# Nanobody recognition of a DUF2835 domain

A protein surface built largely from β-strands poses a mixed chemical problem. Its aliphatic side chains favor burial, while the charged groups and exposed backbone beside them need either a polar partner or continued access to water. The site considered here, on a DUF2835 domain-containing protein from Halomonas, combined such strands with adjoining loop residues, and the binder was a nanobody (VHH). All structures and effects described here were predicted, and none rests on a binding measurement.

Target sequence: MHSIDVILHLSVTECLAYYEGRYDNVRARSVDGRWVVFPAHAVQRVVGHEGVHGVFRITFTDQGRFHHIVPLNRY

Starting nanobody: QVQLVESGGGLVQPGGRLRLSCAASGFTSTIIAMQWYRQSPGTERELVAAITSGGGYTDYGDSVKGRFTISRDNAKTTVYLEMNSLKPEDTATYYCSAFDDDRDYWGRGTQVTVSS

The two are predicted to dock like this:
């Protein structure tokens, strides 16, 4: 298991597009500036009333598969 | 034009202290995060510290945790690095960087030398 902390700023409309399956993946910047790609269904696990805004920890398996996402600092 | 300007580097003895500053100007887009990186000759550039513009979330390289502190002055778009308990291993060129939703930006660097 390994993790990366990413910054997300997604509106409600953008979250709905992912939920409706228009995009398979989300591309976001890590706190240290790297680009990170993960499955769009992960957004559903952290969506709030006004979308997704803040810093989130994404955990991947050693094989690089998405495992878990948790909020660290919601804006 | 977008500029990141570092200052505050210099020569300091082991155990000493320095404060680096990075002044950002010329941005027309929202800066998402700012970072300090460092590089010694013959090595790859490494992350020292990062701070997000929203929420003020901070992160640090393992070798500097507990000794260095990143902070930000929102009014001036300036980021600081307080460096305490400096070691010869901290000798490097320190670079300020920032990113928005499109580009990465880099300063020209400031030299920090820790030596007796």
């Amino acid at each position: 298991m390994h993790s990366i902390d990413v910054i997300l700023h997604l509106s409600v409309t953008e979250c709905l597009a992912y939920y409706e399956g228009r995009y398979d993946n989300v591309r976001a910047r890590s706190v240290d500036g790297r680009w990170v790609v993960f499955p769009a269904h992960a957004v559903q696990r952290v969506v709030g009333h006004e979308g997704v805004h803040g810093v989130f920890r994404i955990t991947f398996t050693d094989q690089g598969r998405f495992h878990h996402i948790v909020p660290l600092n919601r804006y | 034009q977008v500029q990141l300007v570092e200052s505050g580097g210099g020569l300091v003895q082991p155990g000493g202290r320095l404060r680096l500053s990075c002044a950002a100007s010329g941005f027309t887009s929202t800066i998402i995060a700012m970072q300090w990186y460092r590089q010694s000759p013959g090595t790859e550039r490494e992350l020292v510290a990062a701070i997000t513009s929203g929420g003020g979330y901070t992160d640090y390289g393992d070798s500097v945790k507990g000794r260095f502190t990143i902070s930000r002055d929102n009014a001036k778009t300036t980021v600081y690095l307080e460096m305490n308990s400096l070691k010869p291993e901290d000798t490097a060129t320190y670079y300020c960087s920032a990113f928005d939703d499109d580009r990465d930006y880099w300063g020209r660097g400031t030299q920090v030398t820790v030596s007796s």

Residues are numbered sequentially along each chain, without an antibody numbering scheme. Mutations always refer to the nanobody.

In the starting model, the nanobody's Ile32 (CDR1), Ala50, Thr52 and Tyr57 (CDR2), and Phe99 (CDR3) together covered a nonpolar patch formed by target Ile7, Val31, Val55 and Leu72. Framework residues Tyr37 and Leu47 met target Asp32, the CDR2 backbone hydrogen-bonded to target Asn73 and Tyr75, and CDR3 engaged target Arg29. Each design was made from, and compared with, the best one so far, called the baseline.

## 1. S29F and D101T

The first design paired S29F in CDR1 with D101T in CDR3, and it underperformed badly in silico. Nanobody Ser29 had made no lasting contact, and Asp101 had only grazed target Trp35, yet the variant could not be placed reliably on the target. The old contacts did not explain the loss, and both mutations were dropped.

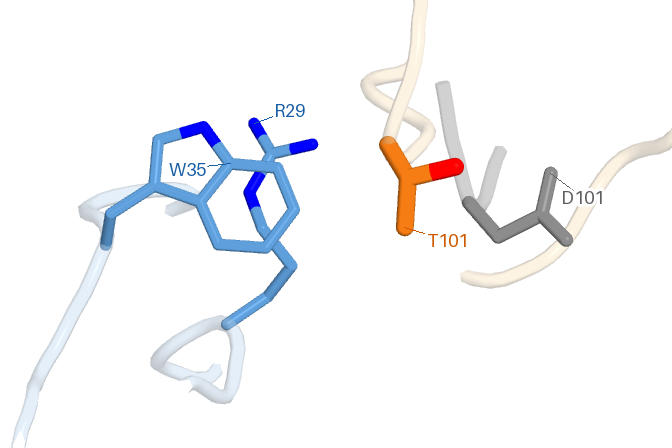
D101T overlaid on the earlier pose near target Arg29 and Trp35, with the old side chain in gray, the new one in orange and target residues in blue. The close-ups each come from a single predicted structure, whose polar contacts are dashed; the text goes by what most predictions agree on, which may be fewer bonds.

## 2. I32L

The CDR1 mutation I32L was predicted to stabilize the complex. Isoleucine had packed against target Ile7, whereas leucine reached both Ile7 and Arg29. Moving the branch one carbon away from the backbone probably fitted the same nonpolar bulk better to this surface. Nanobody Gln35 also gained a hydrogen bond to the backbone of target Asp32. This design became the baseline.

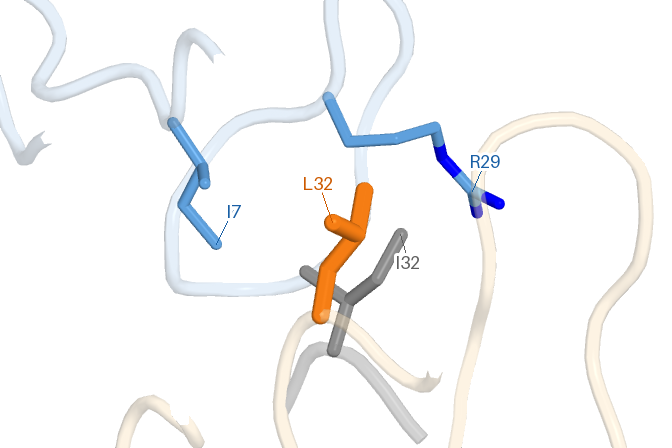
I32L beside target Ile7 and Arg29.

## 3. T52S

With T52S in CDR2, the nanobody was less likely to bind, by the model. Thr52 had packed on target Ile7 and Val31 and hydrogen-bonded to Tyr75; serine merely brushed Ile7, Val55 and Tyr75. Nanobody Gly55 gained a backbone hydrogen bond to target Asn73, and Tyr57 gained packing on target Asp5, but these apparently could not make up for removing a methyl group from the nonpolar patch. Threonine was retained.

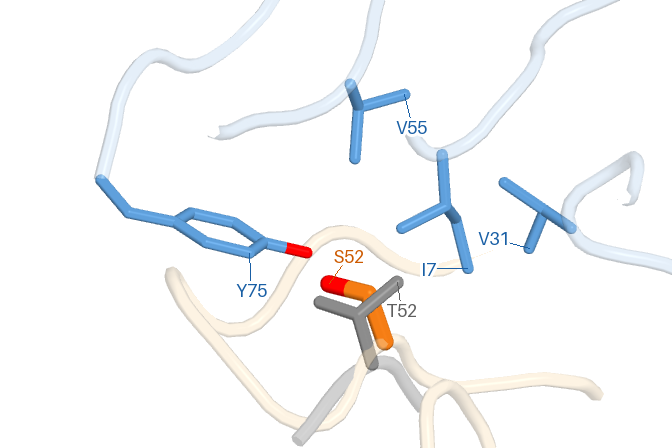
T52S among target Ile7, Val31, Val55 and Tyr75.

## 4. G54S and G55R

Replacing two adjacent CDR2 glycines, through G54S and G55R, was predicted to destabilize the complex severely. Gly54 had hydrogen-bonded through its backbone to target Tyr75, and Gly55 had lain lightly against Asn73 and Tyr75. No dependable binding geometry emerged afterward. Glycine permits backbone angles that other residues resist, so the turn may have been strained. Neither mutation was kept.

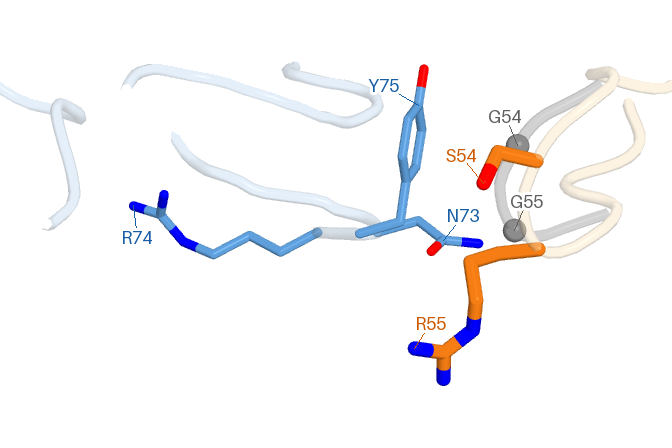
G54S and G55R near target Asn73, Arg74 and Tyr75.

## 5. T30I and T52V

A design carrying T30I in CDR1 and T52V in CDR2 outperformed the baseline in silico. Position 30 had no persistent contact before or after. Val52 kept the packing on target Ile7 and Val31 and added Val55, although hydrogen bonds to target Tyr75 were lost from both position 52 and the Gly54 backbone.

Valine resembles threonine in shape, with a methyl in place of the hydroxyl. Together with the serine result, this suggested that filling the nonpolar patch mattered more than bonding to Tyr75, though a contribution from T30I could not be excluded. Both mutations were carried forward.

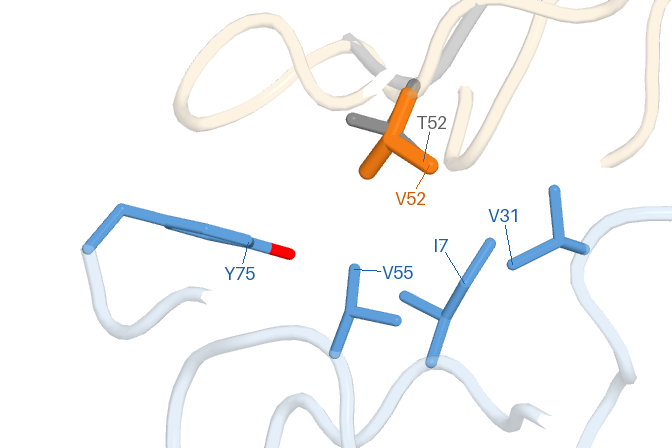
T52V with target Ile7, Val31, Val55 and Tyr75.

## 6. S29R, F99V and D102R

Combining S29R in CDR1 with F99V and D102R in CDR3 made binding more likely, by the model. The nanobody's new Arg29 formed no lasting contact, and Arg102 only skimmed target Arg29 and Trp35, as the aspartate had. Val99 preserved the packing on target Arg29 and Gly33 but gave up phenylalanine's contact with Ile7.

Elsewhere, nanobody Ala50 gained packing on target Val31 and Arg103 gained a backbone hydrogen bond to target Arg29, while Gln35 lost its bond to target Asp32. A smaller residue at 99 may have let the surfaces settle together, but no single mutation could be credited. All three entered the baseline.

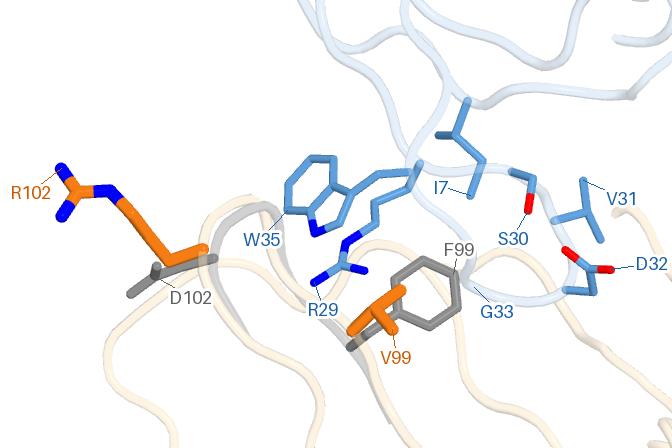
F99V and D102R with target Ile7, Arg29 through Gly33, and Trp35.

## 7. D100W

On its own, D100W in CDR3 underperformed by a wide margin in silico. Asp100 had hydrogen-bonded to target Arg29 through its backbone, an interaction that tryptophan could in principle also make. The variant nevertheless had no reliable pose, perhaps because exchanging a small carboxylate for a bulky indole altered the loop that presented this backbone. Aspartate stayed.

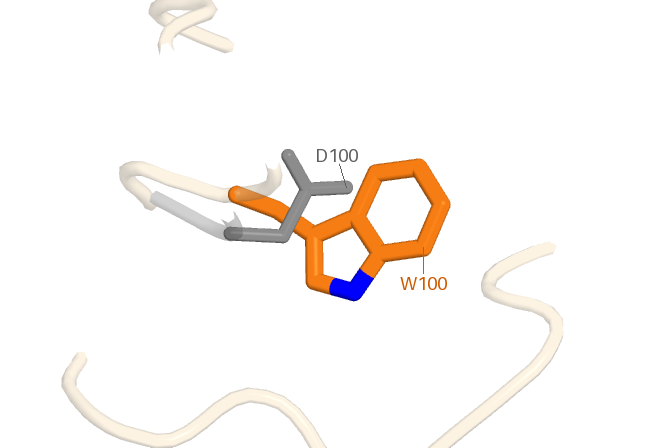
D100W overlaid on the earlier pose, with no target residue near enough to be drawn.

## 8. V99Y and D101I

The CDR3 pair V99Y and D101I was predicted to destabilize the complex greatly. Val99 had rested on target Arg29 and Gly33, and Asp101 at the edge of Trp35; the variant's placement was uncertain. Because phenylalanine had been accommodated at 99 in earlier designs, ring size alone was a weak explanation. The added hydroxyl or the loss of Asp101 might have been responsible, and both mutations were discarded.

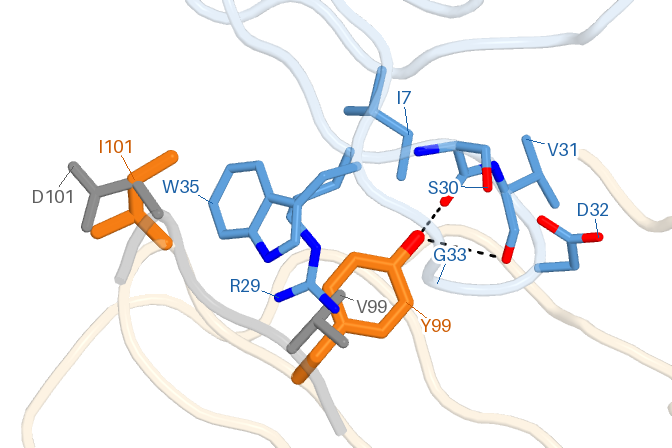
V99Y and D101I with target Ile7, Arg29 through Gly33, and Trp35.

## 9. G54D and D101G

When G54D in CDR2 accompanied D101G in CDR3, the design was far less likely to bind, by the model. The original residues had made only glancing contacts, Gly54 with target Asn73 and Tyr75, and Asp101 with Trp35. The variant yielded no trustworthy arrangement and was set aside. Both positions had now recurred in poor designs, suggesting roles in loop shape, but neither had been changed alone.

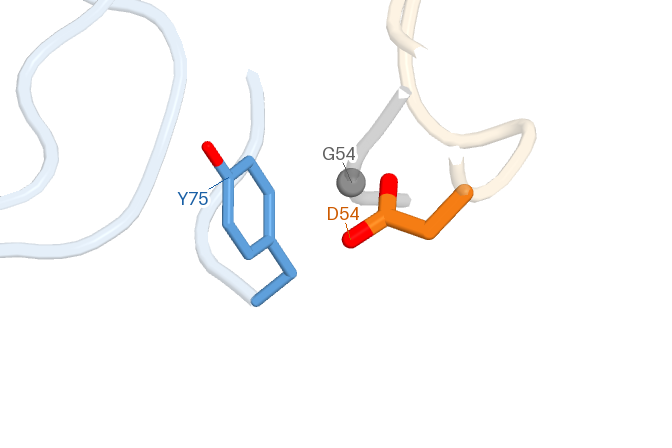
G54D overlaid on the earlier pose beside target Tyr75.

## 10. R103K

The CDR3 mutation R103K left the predicted stability essentially unchanged. Lysine made the same backbone hydrogen bond to target Arg29 as arginine had. With charge conserved and the contact supplied by the main chain, the guanidinium group appeared dispensable. The baseline kept Arg103.

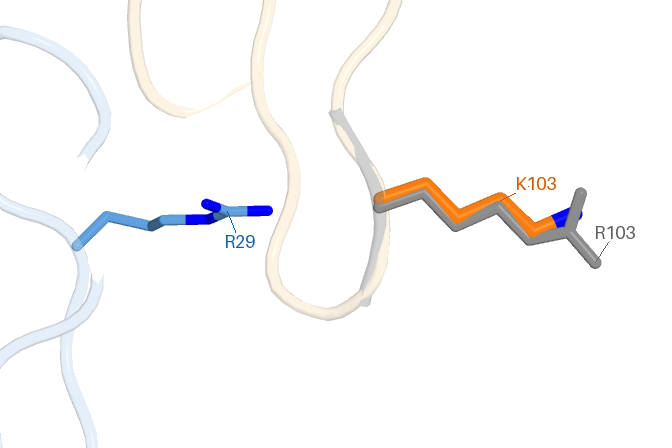
R103K near target Arg29.

## 11. G55R

Tested alone, the CDR2 mutation G55R greatly underperformed in silico. Where glycine had just reached target Asn73 and Tyr75, arginine packed on Tyr75, and nanobody Ser53 gained a backbone hydrogen bond to the same residue. These added contacts did not explain the outcome; strain in the turn was one possibility. The result suggested that G55R could have sufficed for the loss in design 4, and glycine remained.

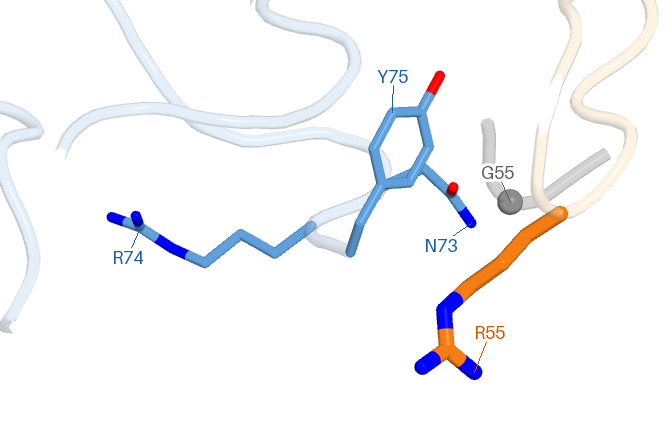
G55R alongside target Asn73, Arg74 and Tyr75.

## 12. Y57K

A large destabilization of the complex was predicted for Y57K in CDR2. Tyr57 had hydrogen-bonded to target Asp5 while packing on Val31, Val55, Leu72 and Asn73. Lysine might have paired with Asp5, but no credible pose was obtained. A flexible, charged chain was presumably a poor substitute for a ring that covered nonpolar surface and positioned a hydroxyl at its rim. Tyrosine was kept.

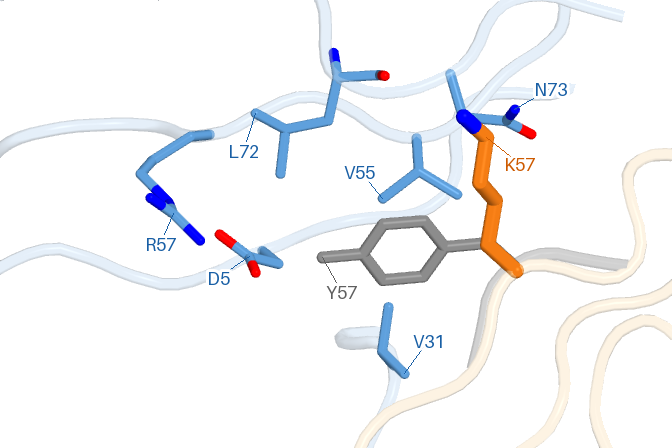
Y57K overlaid on the earlier pose among target Asp5, Val31, Val55, Arg57, Leu72 and Asn73.

## 13. D104T

After D104T in CDR3, binding was much less likely, by the model. Asp104 had formed a salt bridge with target Arg29, and the threonine variant had no well-defined position on the target. A short, neutral side chain could not balance the arginine's charge, which probably mattered because nanobody Leu32 and Val99 partly covered that residue. The mutation was not adopted.

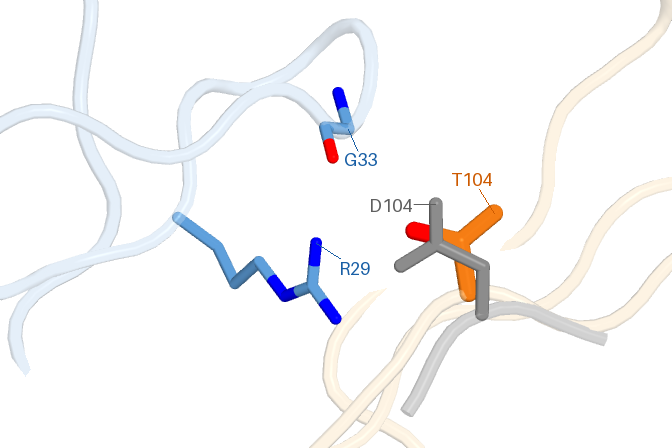
D104T overlaid on the earlier pose near target Arg29 and Gly33.

## 14. L32Y, G54P and D59G

The combination of L32Y in CDR1 with G54P and D59G in CDR2 underperformed heavily in silico. Leu32 had packed on target Ile7 and Arg29, Gly54 had brushed Asn73 and Tyr75, and Asp59 had sat near the like charge of target Asp5. Any relief of that repulsion could not be judged, since the variant's pose was unreliable. Tyrosine may have crowded the interface, or proline may have distorted the turn. None of the three was retained.

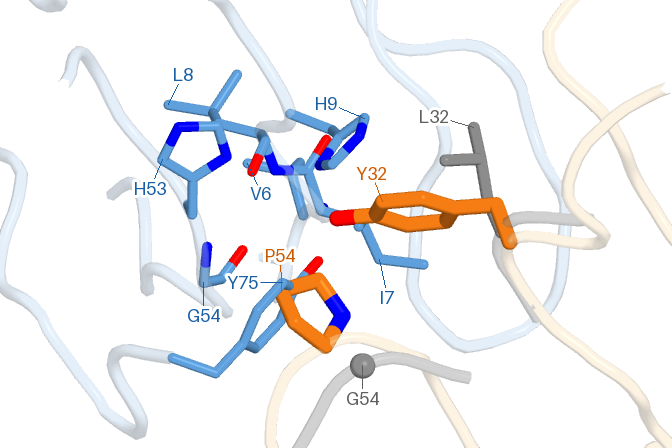
L32Y and G54P overlaid on the earlier pose near target Val6 through His9, His53, Gly54 and Tyr75.

## 15. V52M

Lengthening a CDR2 side chain with V52M was predicted to destabilize the complex sharply. Valine had fitted against target Ile7, Val31 and Val55, whereas methionine gave no convincing bound structure. Hydrophobicity alone was evidently insufficient. With serine apparently too small and methionine too long, the site seemed to favor the compact, β-branched shape of threonine or valine. Val52 stayed.

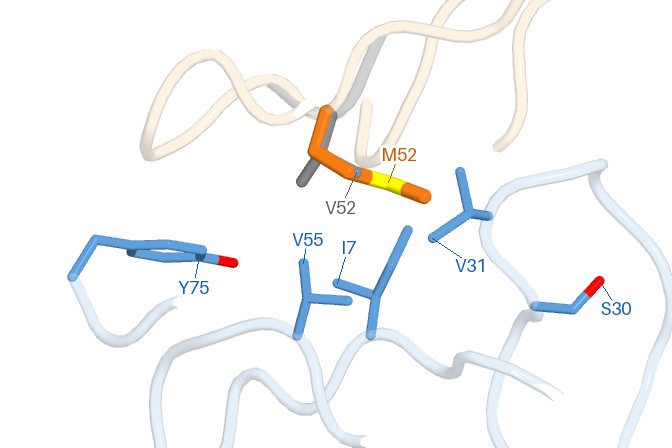
V52M overlaid on the earlier pose among target Ile7, Ser30, Val31, Val55 and Tyr75.

## 16. R102Y

The CDR3 mutation R102Y performed about as well as the baseline in silico. Tyrosine, like arginine, made only marginal contact with target Arg29 and Trp35. This indifference suggested a peripheral position at which positive charge was unnecessary. The baseline was unchanged.

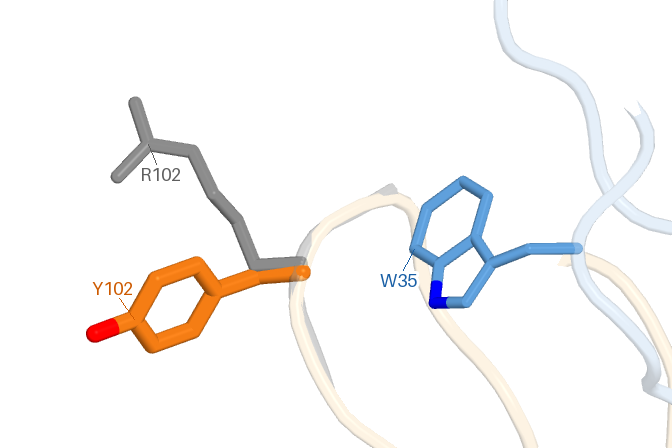
R102Y next to target Trp35.

## The resulting complex

Design 6 was the best overall, carrying S29R, T30I, I32L, T52V, F99V and D102R. It far outperformed the starting nanobody in silico, and its interface was predicted with confidence.

Final nanobody: QVQLVESGGGLVQPGGRLRLSCAASGFTRIILAMQWYRQSPGTERELVAAIVSGGGYTDYGDSVKGRFTISRDNAKTTVYLEMNSLKPEDTATYYCSAVDDRRDYWGRGTQVTVSS

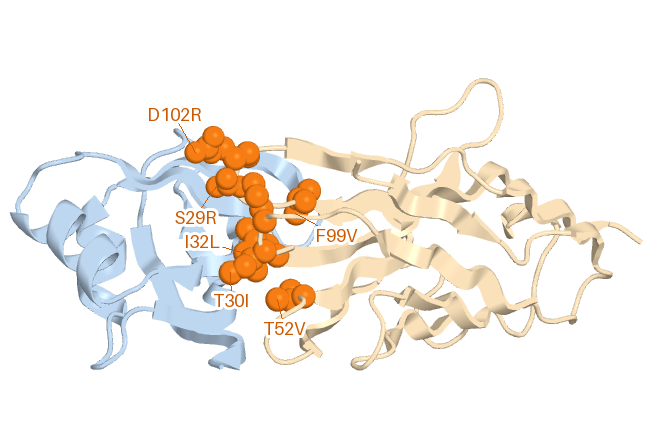
The final complex, with the target in pale blue, the nanobody in pale orange and side chains that differ from the start as orange spheres.

## What the target asks of a binder

The predictions favored closely fitted nonpolar side chains over target Ile7, Val31 and Val55: leucine at nanobody position 32 and a compact, β-branched residue at 52, supported by Ala50. Tyr57 extended this cover to target Leu72 while hydrogen-bonding to Asp5. Target Arg29 was best served by a carboxylate at nanobody position 104, backbone hydrogen bonds from 100 and 103, and packing from Leu32 and Val99. Nanobody Gln35, Tyr37 and Leu47 held the target's Val31–Asp32 loop in the final model, though they were never varied.

The predictions disfavored serine or methionine at 52, lysine at 57, arginine at 55, tryptophan at 100 and threonine in place of the salt-bridging Asp104. They also argued for keeping Gly54 and Asp101, with less certainty because these were changed only in combination. Position 102 accepted tyrosine and 103 accepted lysine, but light contact elsewhere was no guarantee that a loop residue could be replaced freely.